Substitutions in a minibinder against a bacterial thioesterase domain-containing protein

A phenylalanine on one of the target's helices marked this site, with a leucine beside it and a loop carrying an aspartate just beyond. The target was a bacterial thioesterase domain-containing protein, possibly a single domain of it, and the binder was a helical minibinder of 87 residues. All structures and effects described here were predicted by a structural model and, though plausible, were not checked by experiment.

Target sequence: MTADQLAALAASMPFAKLIGFEVVEAGKDRIVARATVRDDLCTAGGIAHGGFLMTLADCAGALGAFLNLPDGAKTTTTPESKTNLIAAAPAGSVLTATATPVSIGRRLQVWQTRIEREDGKLVALTTQSQMNL

Starting binder: SEELEKEFFRLFKEIDEKLKQGKNEEALELLKEKIRVTFRVLAPISPIVVVLARIMVKVQFYFPNMTQNEAYALAEEQYEKYKKEQQ

Backbone model:
Amino acid sequence: MTADQLAALAASMPFAKLIGFEVVEAGKDRIVARATVRDDLCTAGGIAHGGFLMTLADCAGALGAFLNLPDGAKTTTTPESKTNLIAAAPAGSVLTATATPVSIGRRLQVWQTRIEREDGKLVALTTQSQMNL
Amino acid sequence: SEELEKEFFRLFKEIDEKLKQGKNEEALELLKEKIRVTFRVLAPISPIVVVLARIMVKVQFYFPNMTQNEAYALAEEQYEKYKKEQQ
């Protein structure tokens, strides 16, 4: 995909646009996304809010699931998501979210997203289910 | 719908059969038909760039040697044909 196509893909989701969600790579087996920890995405103490990290992972996993919808399915929803918050990400950090499929079934997909700092430290790990409708 | 699911299953089976026989051109024409069916389902309810990216993924499933750019371009071509059919 071209840079313009990836930018259009990210912009198609209003809440993803709000958090500065950037799509770096999109394919059947991986979504690579990026976001910068702006000050207004922080909790007290100037580190990334847990809710921002959850949203970043949700956007990446849901996009991956939509691109892998089975024939006849119209959409996907997220019945369950679990995030382990592992390390702090200070304001100004550039985070990379890498979503990969754990399972792609006819009715249900499971996606896992790793959020990493530029130095490679794992910030968060999300596993989410995606129901195909 | 049950009718839609039957149409997708028929096209999937026919494309798979043509690919097994090495009839890649015939498989591609069937895949173009399947893409247009996908637009009838998804274009009214989803952002088109997301539908195009989904179709790109499906094209590469059937033709793994096709690049993302080629697969996306094929999806765009079929989108233009779909739009003309709606007129």

At the start, binder helix 3 lay against target A8, L9, F66 and L67. Helices 1 and 2 met the target from D71 to K74, and helix 4 reached its N-terminus. Each trial was compared with the parent sequence, meaning the best design up to that point. Residues belong to the binder unless marked as the target's.

1. L42W/K58F/Q68Y replaced a leucine resting on target K74, a lysine hydrogen-bonded to the backbone of target L69, and a glutamine bonded to the backbone of target M1 and A26. Predicted binding was far weaker. The model could not place the variant reliably, so the three aromatic rings could not be judged separately.

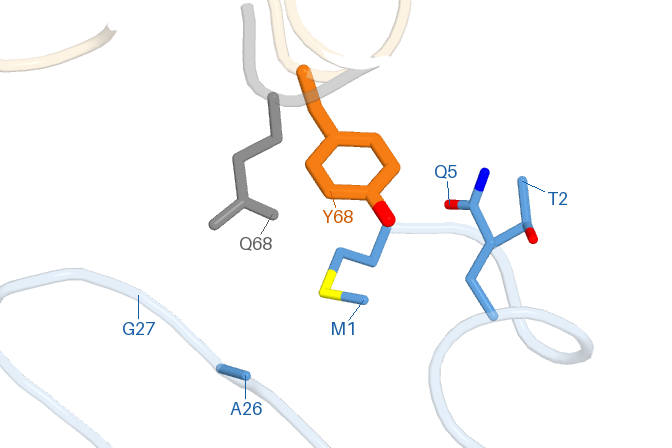
Q68Y laid onto the parent's pose near target M1 and A26, with the old side chain gray, the new one orange and target residues blue. Here and below, any dashes link polar atoms that lie close in one sampled model; the text goes by what most predictions agree on, which may be fewer bonds.

2. V50M lengthened a helix 3 side chain that touched target L9 and F66. The modelled interface improved greatly, and this variant became the parent sequence. Methionine kept the same partners, suggesting that its longer, flexible chain filled the hydrophobic space between them better than valine had.

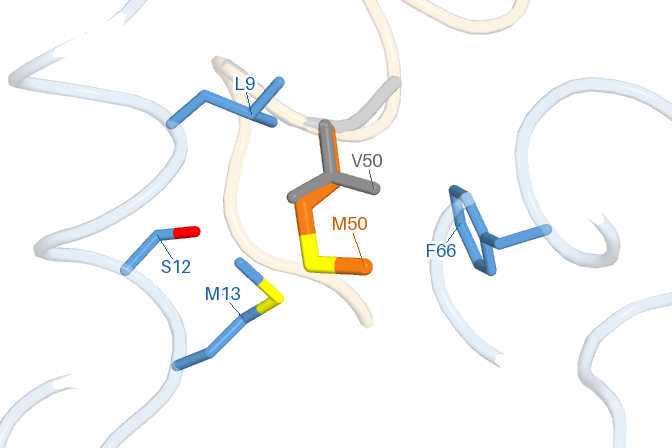
V50M among target L9, S12, M13 and F66.

3. L42E put an acid in place of the helix 2 leucine lying against target K74. It was predicted to be very harmful. The glutamate only grazed target A73 and formed no salt bridge with the lysine, while R54 lost its bonds to target P70 and D71. An unpaired charge at the interface probably cost more than the nearby lysine could repay.

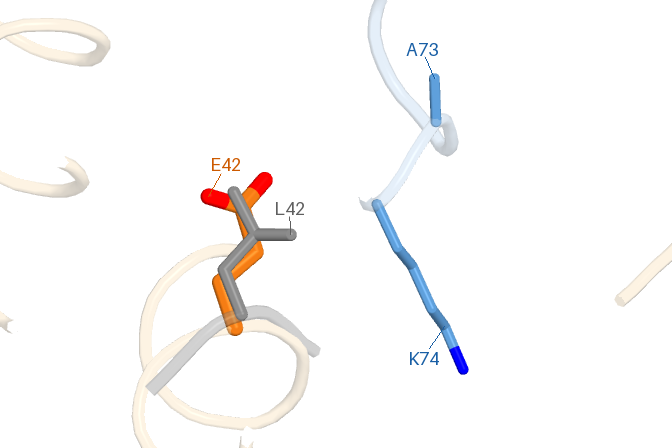
L42E beside target A73 and K74.

4. In L4Q/R54V/Q68F, L4 had no lasting contact, and Q68 had bonded to the backbone of target M1 and A26. R54 had rested on target F66 and L67, bonded to the backbone of target L69 and P70, and paired with target D71. By the model, the variant was far less likely to bind. V54 kept only the hydrophobic contacts, and F68 lay against target M1, T2 and Q5 without hydrogen bonds. Losses at either position could have been responsible.

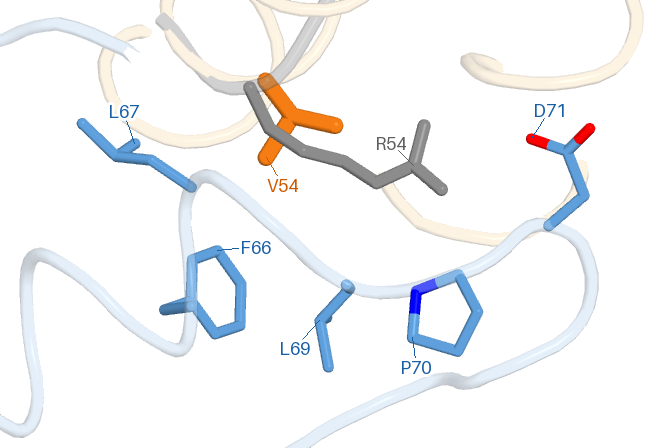
R54V with target F66, L67, L69, P70 and D71.

5. F8I removed a helix 1 ring that covered target D71 and G72. The substitution was predicted to be harmless, but was not kept. Isoleucine still touched target D71, and E5 gained a salt bridge to target K74, perhaps offsetting polar contacts that R54 and K58 lost with the target loop.

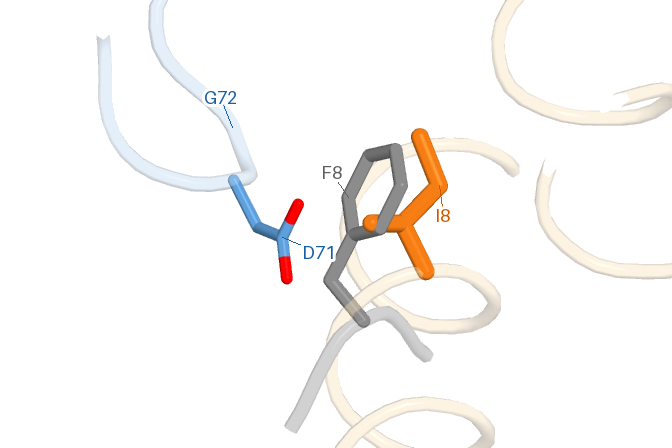
F8I next to target D71 and G72.

6. E5D/V49P/F61N changed a glutamate that skimmed target R106, a valine against target A8 and L9, and a phenylalanine with no stable partner. Predicted binding was stronger, and all three substitutions entered the parent sequence. P49 stayed on target A8, N61 brushed target K28, and D5 made no lasting contact. A53 gained contact with target L9 and L67. Proline often suits the first turn of a helix and may have helped seat helix 3, but its share was not isolated.

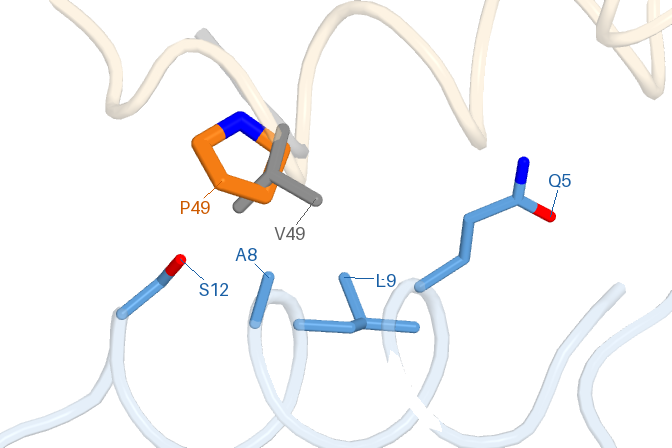
V49P near target Q5, A8, L9 and S12.

7. K34Y/M50L/Q68E altered the lysine paired with target D71, the methionine against target L9, S12, M13 and F66, and the glutamine bonded to target M1 and A26. The modelled interface deteriorated. Y34 traded the salt bridge for a hydrogen bond, L50 no longer reached target S12, and E68 lost the backbone bonds. Unlike glutamine, a charged glutamate side chain cannot donate a hydrogen bond to a carbonyl, although any of the three changes may have contributed.

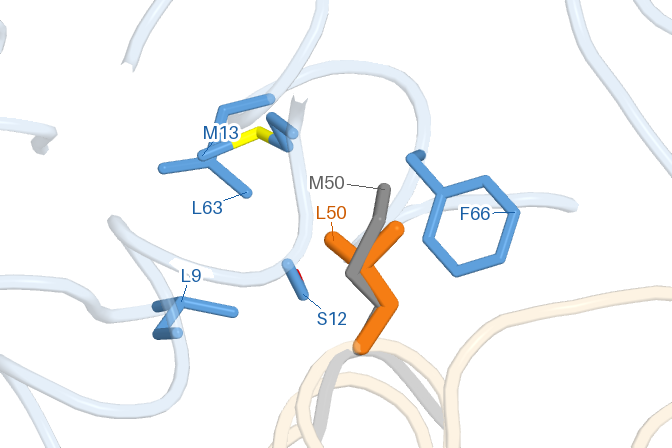
M50L among target L9, S12, M13, L63 and F66.

8. P49D/R54I/Y72Q replaced the proline on target A8, the arginine spanning target F66, L67 and the following loop, and the tyrosine on target M1 and Q5. This combination was much less likely to bind, by the model. D49 still met target A8 and Q72 hydrogen-bonded to target Q5, but I54 touched only target F66. A53 and M56 also lost hydrophobic contacts. As with valine in trial 4, a short, branched residue at position 54 was a plausible but unproven cause.

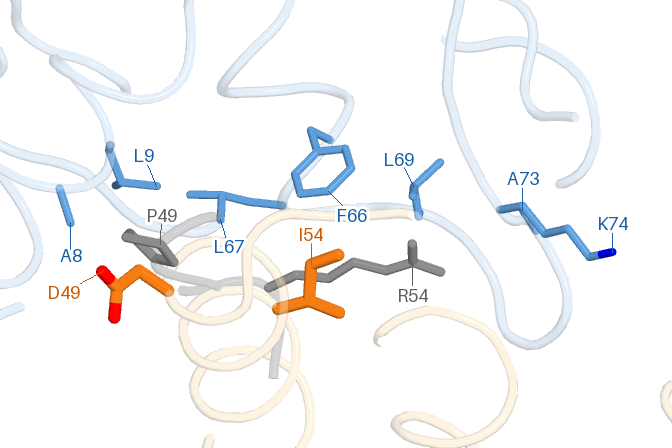
R54I and P49D with target A8, L9, F66, L67 and L69.

9. F12M/L42A changed a phenylalanine at the fringe of target D71 and the leucine on target K74. Predicted binding hardly changed, and the parent sequence stood. M12 settled against target D71, while A42 made no lasting contact. Unless the methionine compensated, the leucine was dispensable, which suggested that the penalty in trial 3 came from introducing glutamate.

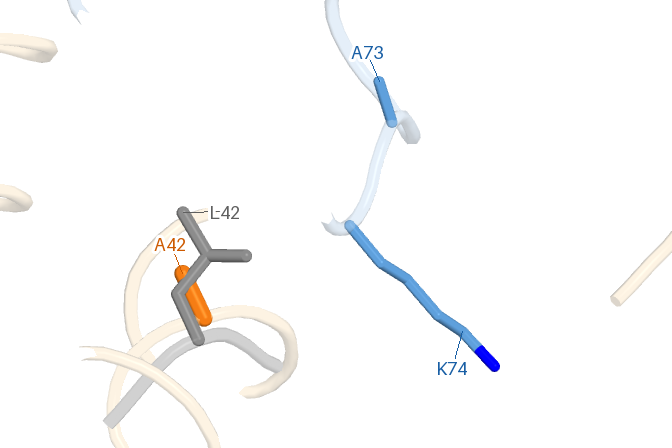
L42A beside target A73 and K74.

10. R54F/E76H exchanged the arginine, then lying on target F66, L67 and L69 and bonded to the backbone of target P70 and A73, and a glutamate that grazed target Q5. The modelled interface held level, and neither substitution was retained. H76 had no steady partner. F54 kept the arginine's hydrophobic contacts without its hydrogen bonds, so a broad ring apparently served about as well.

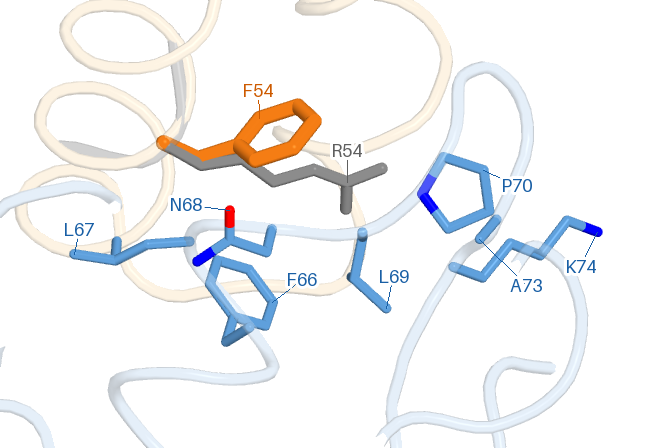
R54F with target F66, L67, L69, P70 and A73.

11. F8E/F12A removed two helix 1 rings, the first against target D71 and G72 and the second scarcely reaching target D71. The pair was predicted to be helpful and was carried forward. E8 sat close to the like charge of target D71, which would ordinarily be unfavorable, and A12 remained marginal, so their own contacts did not explain the gain. The effect may have been indirect, since D5 paired with target K74, F9 met target D71, and R54 regained its bond to the backbone of target L69.

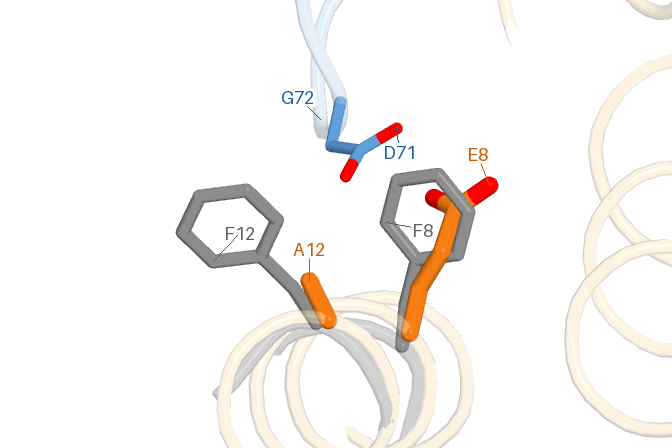
F8E and F12A near target D71 and G72.

12. F9K/V51T/R54Y replaced the phenylalanine on target D71, a valine just touching target F66, and the arginine that lay on target F66, L67 and L69 and paired with target D71. By the model, binding was about as likely as before, leaving the parent sequence in place. K9 lost its contact and T51 stayed peripheral. Y54 preserved the hydrophobic contacts and a backbone bond to target L69, while K58 paired with target D71, possibly standing in for the arginine's charge.

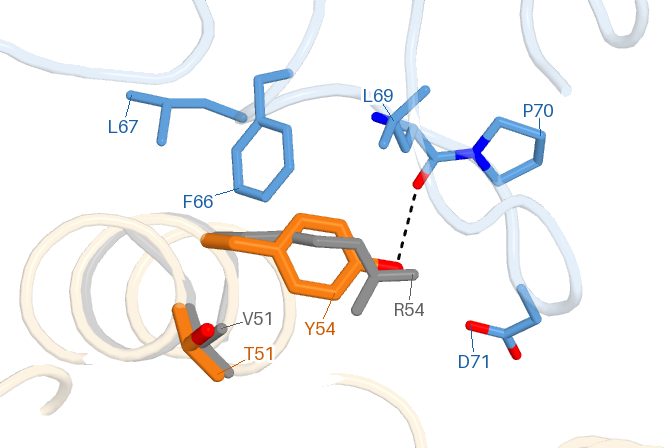
R54Y and V51T with target F66, L67, L69, P70 and D71.

13. R54F alone replaced that same arginine, with its salt bridge and its bonds to the backbone of target L69 and P70. It was predicted to be harmless, though it was not adopted. The ring covered target F66, L67 and L69, and K58 again paired with target D71. Reach across this nonpolar patch seemed to matter more than charge at position 54.

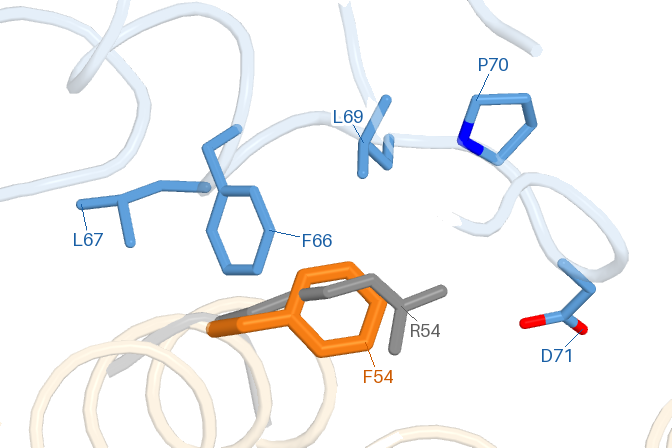
R54F beside target F66, L67, L69, P70 and D71.

14. Y72L changed the helix 4 tyrosine resting on target M1 and Q5. Predicted binding stayed about the same, and the tyrosine was kept. Leucine reached both target residues, implying that nonpolar bulk sufficed without a ring or hydroxyl.

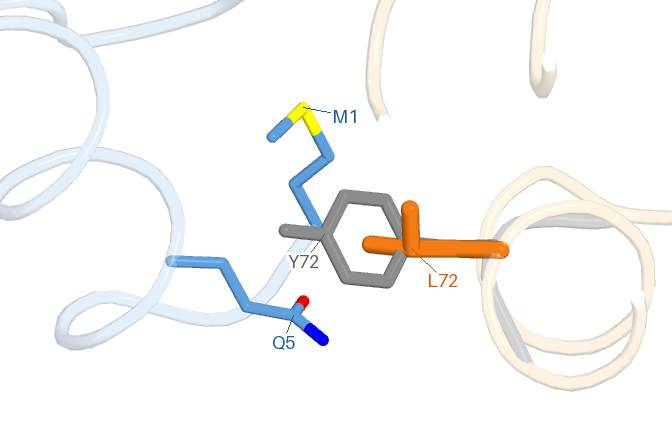
Y72L next to target M1 and Q5.

15. E8I/F9L/Q78E altered the glutamate near target D71, the phenylalanine against it, and a helix 4 glutamine with no lasting target contact. The modelled interface neither improved nor deteriorated, so the parent sequence remained. I8 and L9 both touched target D71, and E78 found no partner. Removing the like charge brought no net gain, suggesting that position 8 had no strong preference.

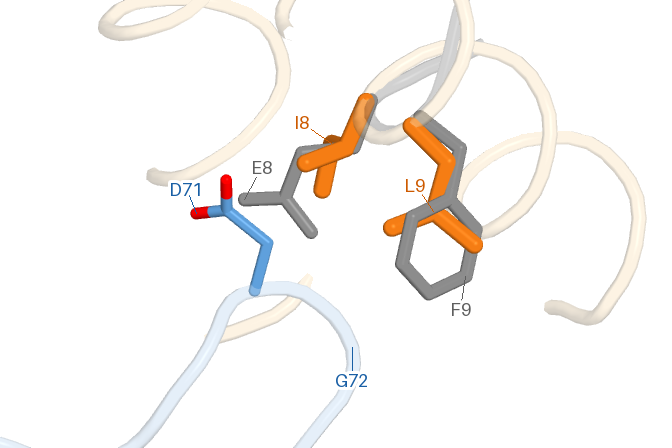
F9L and E8I near target D71 and G72.

16. Q68W/Q78E replaced the glutamine bonded to the backbone of target M1 and A26, along with the uninvolved Q78. Predicted binding was weaker. W68 lay on target G27 and K28 without those hydrogen bonds, and E78 again had no partner. Because Q78E had been tolerated within trial 15, the change at position 68 was the likelier cause.

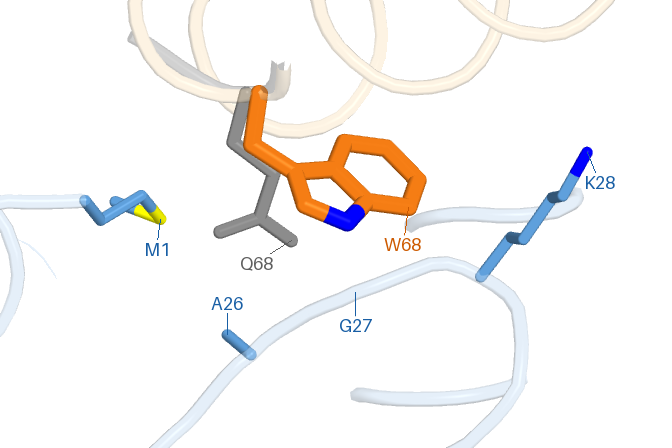
Q68W with target M1, A26, G27 and K28.

The best design overall came from trial 11 and carried E5D/F8E/F12A/V49P/V50M/F61N. Its interface was modelled with confidence, and its predicted binding was far stronger than that of the starting binder.

Final binder: SEELDKEEFRLAKEIDEKLKQGKNEEALELLKEKIRVTFRVLAPISPIPMVLARIMVKVQNYFPNMTQNEAYALAEEQYEKYKKEQQ

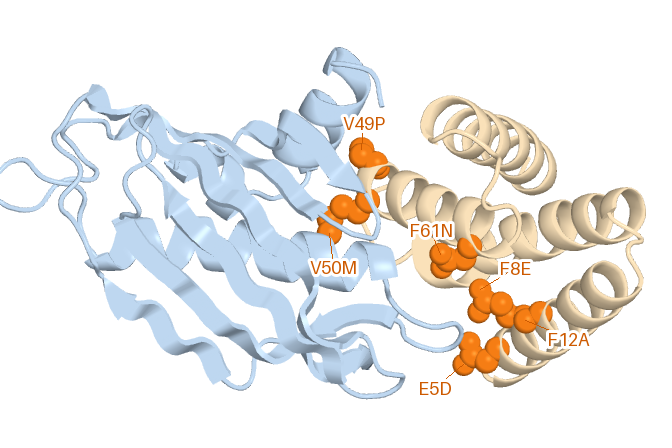
The whole final complex, with the target pale blue, the binder pale orange and side chains that differ from the start as orange spheres.

The predictions favored a binder whose helix 3 covered the hydrophobic surface of target L9, M13, F66 and L67. Methionine at position 50 gave the only gain traced to a single substitution. Position 54 accepted a long or broad side chain, whether arginine, phenylalanine or tyrosine, while valine and isoleucine appeared only in much poorer combinations. Glutamine at position 68 supplied hydrogen bonds to the target backbone, and every variant replacing it fared worse, though always with other changes present.

Around this core, the predictions allowed tyrosine or leucine at position 72 and varied side chains on helix 1. The best design kept lysine at position 34, paired with target D71, while proline at position 49 and the removal of the rings at positions 8 and 12 were favored only within their groups. The changes to avoid, by the model, were glutamate at position 42 and, less certainly, short branched residues at position 54 and aromatic or acidic ones at position 68.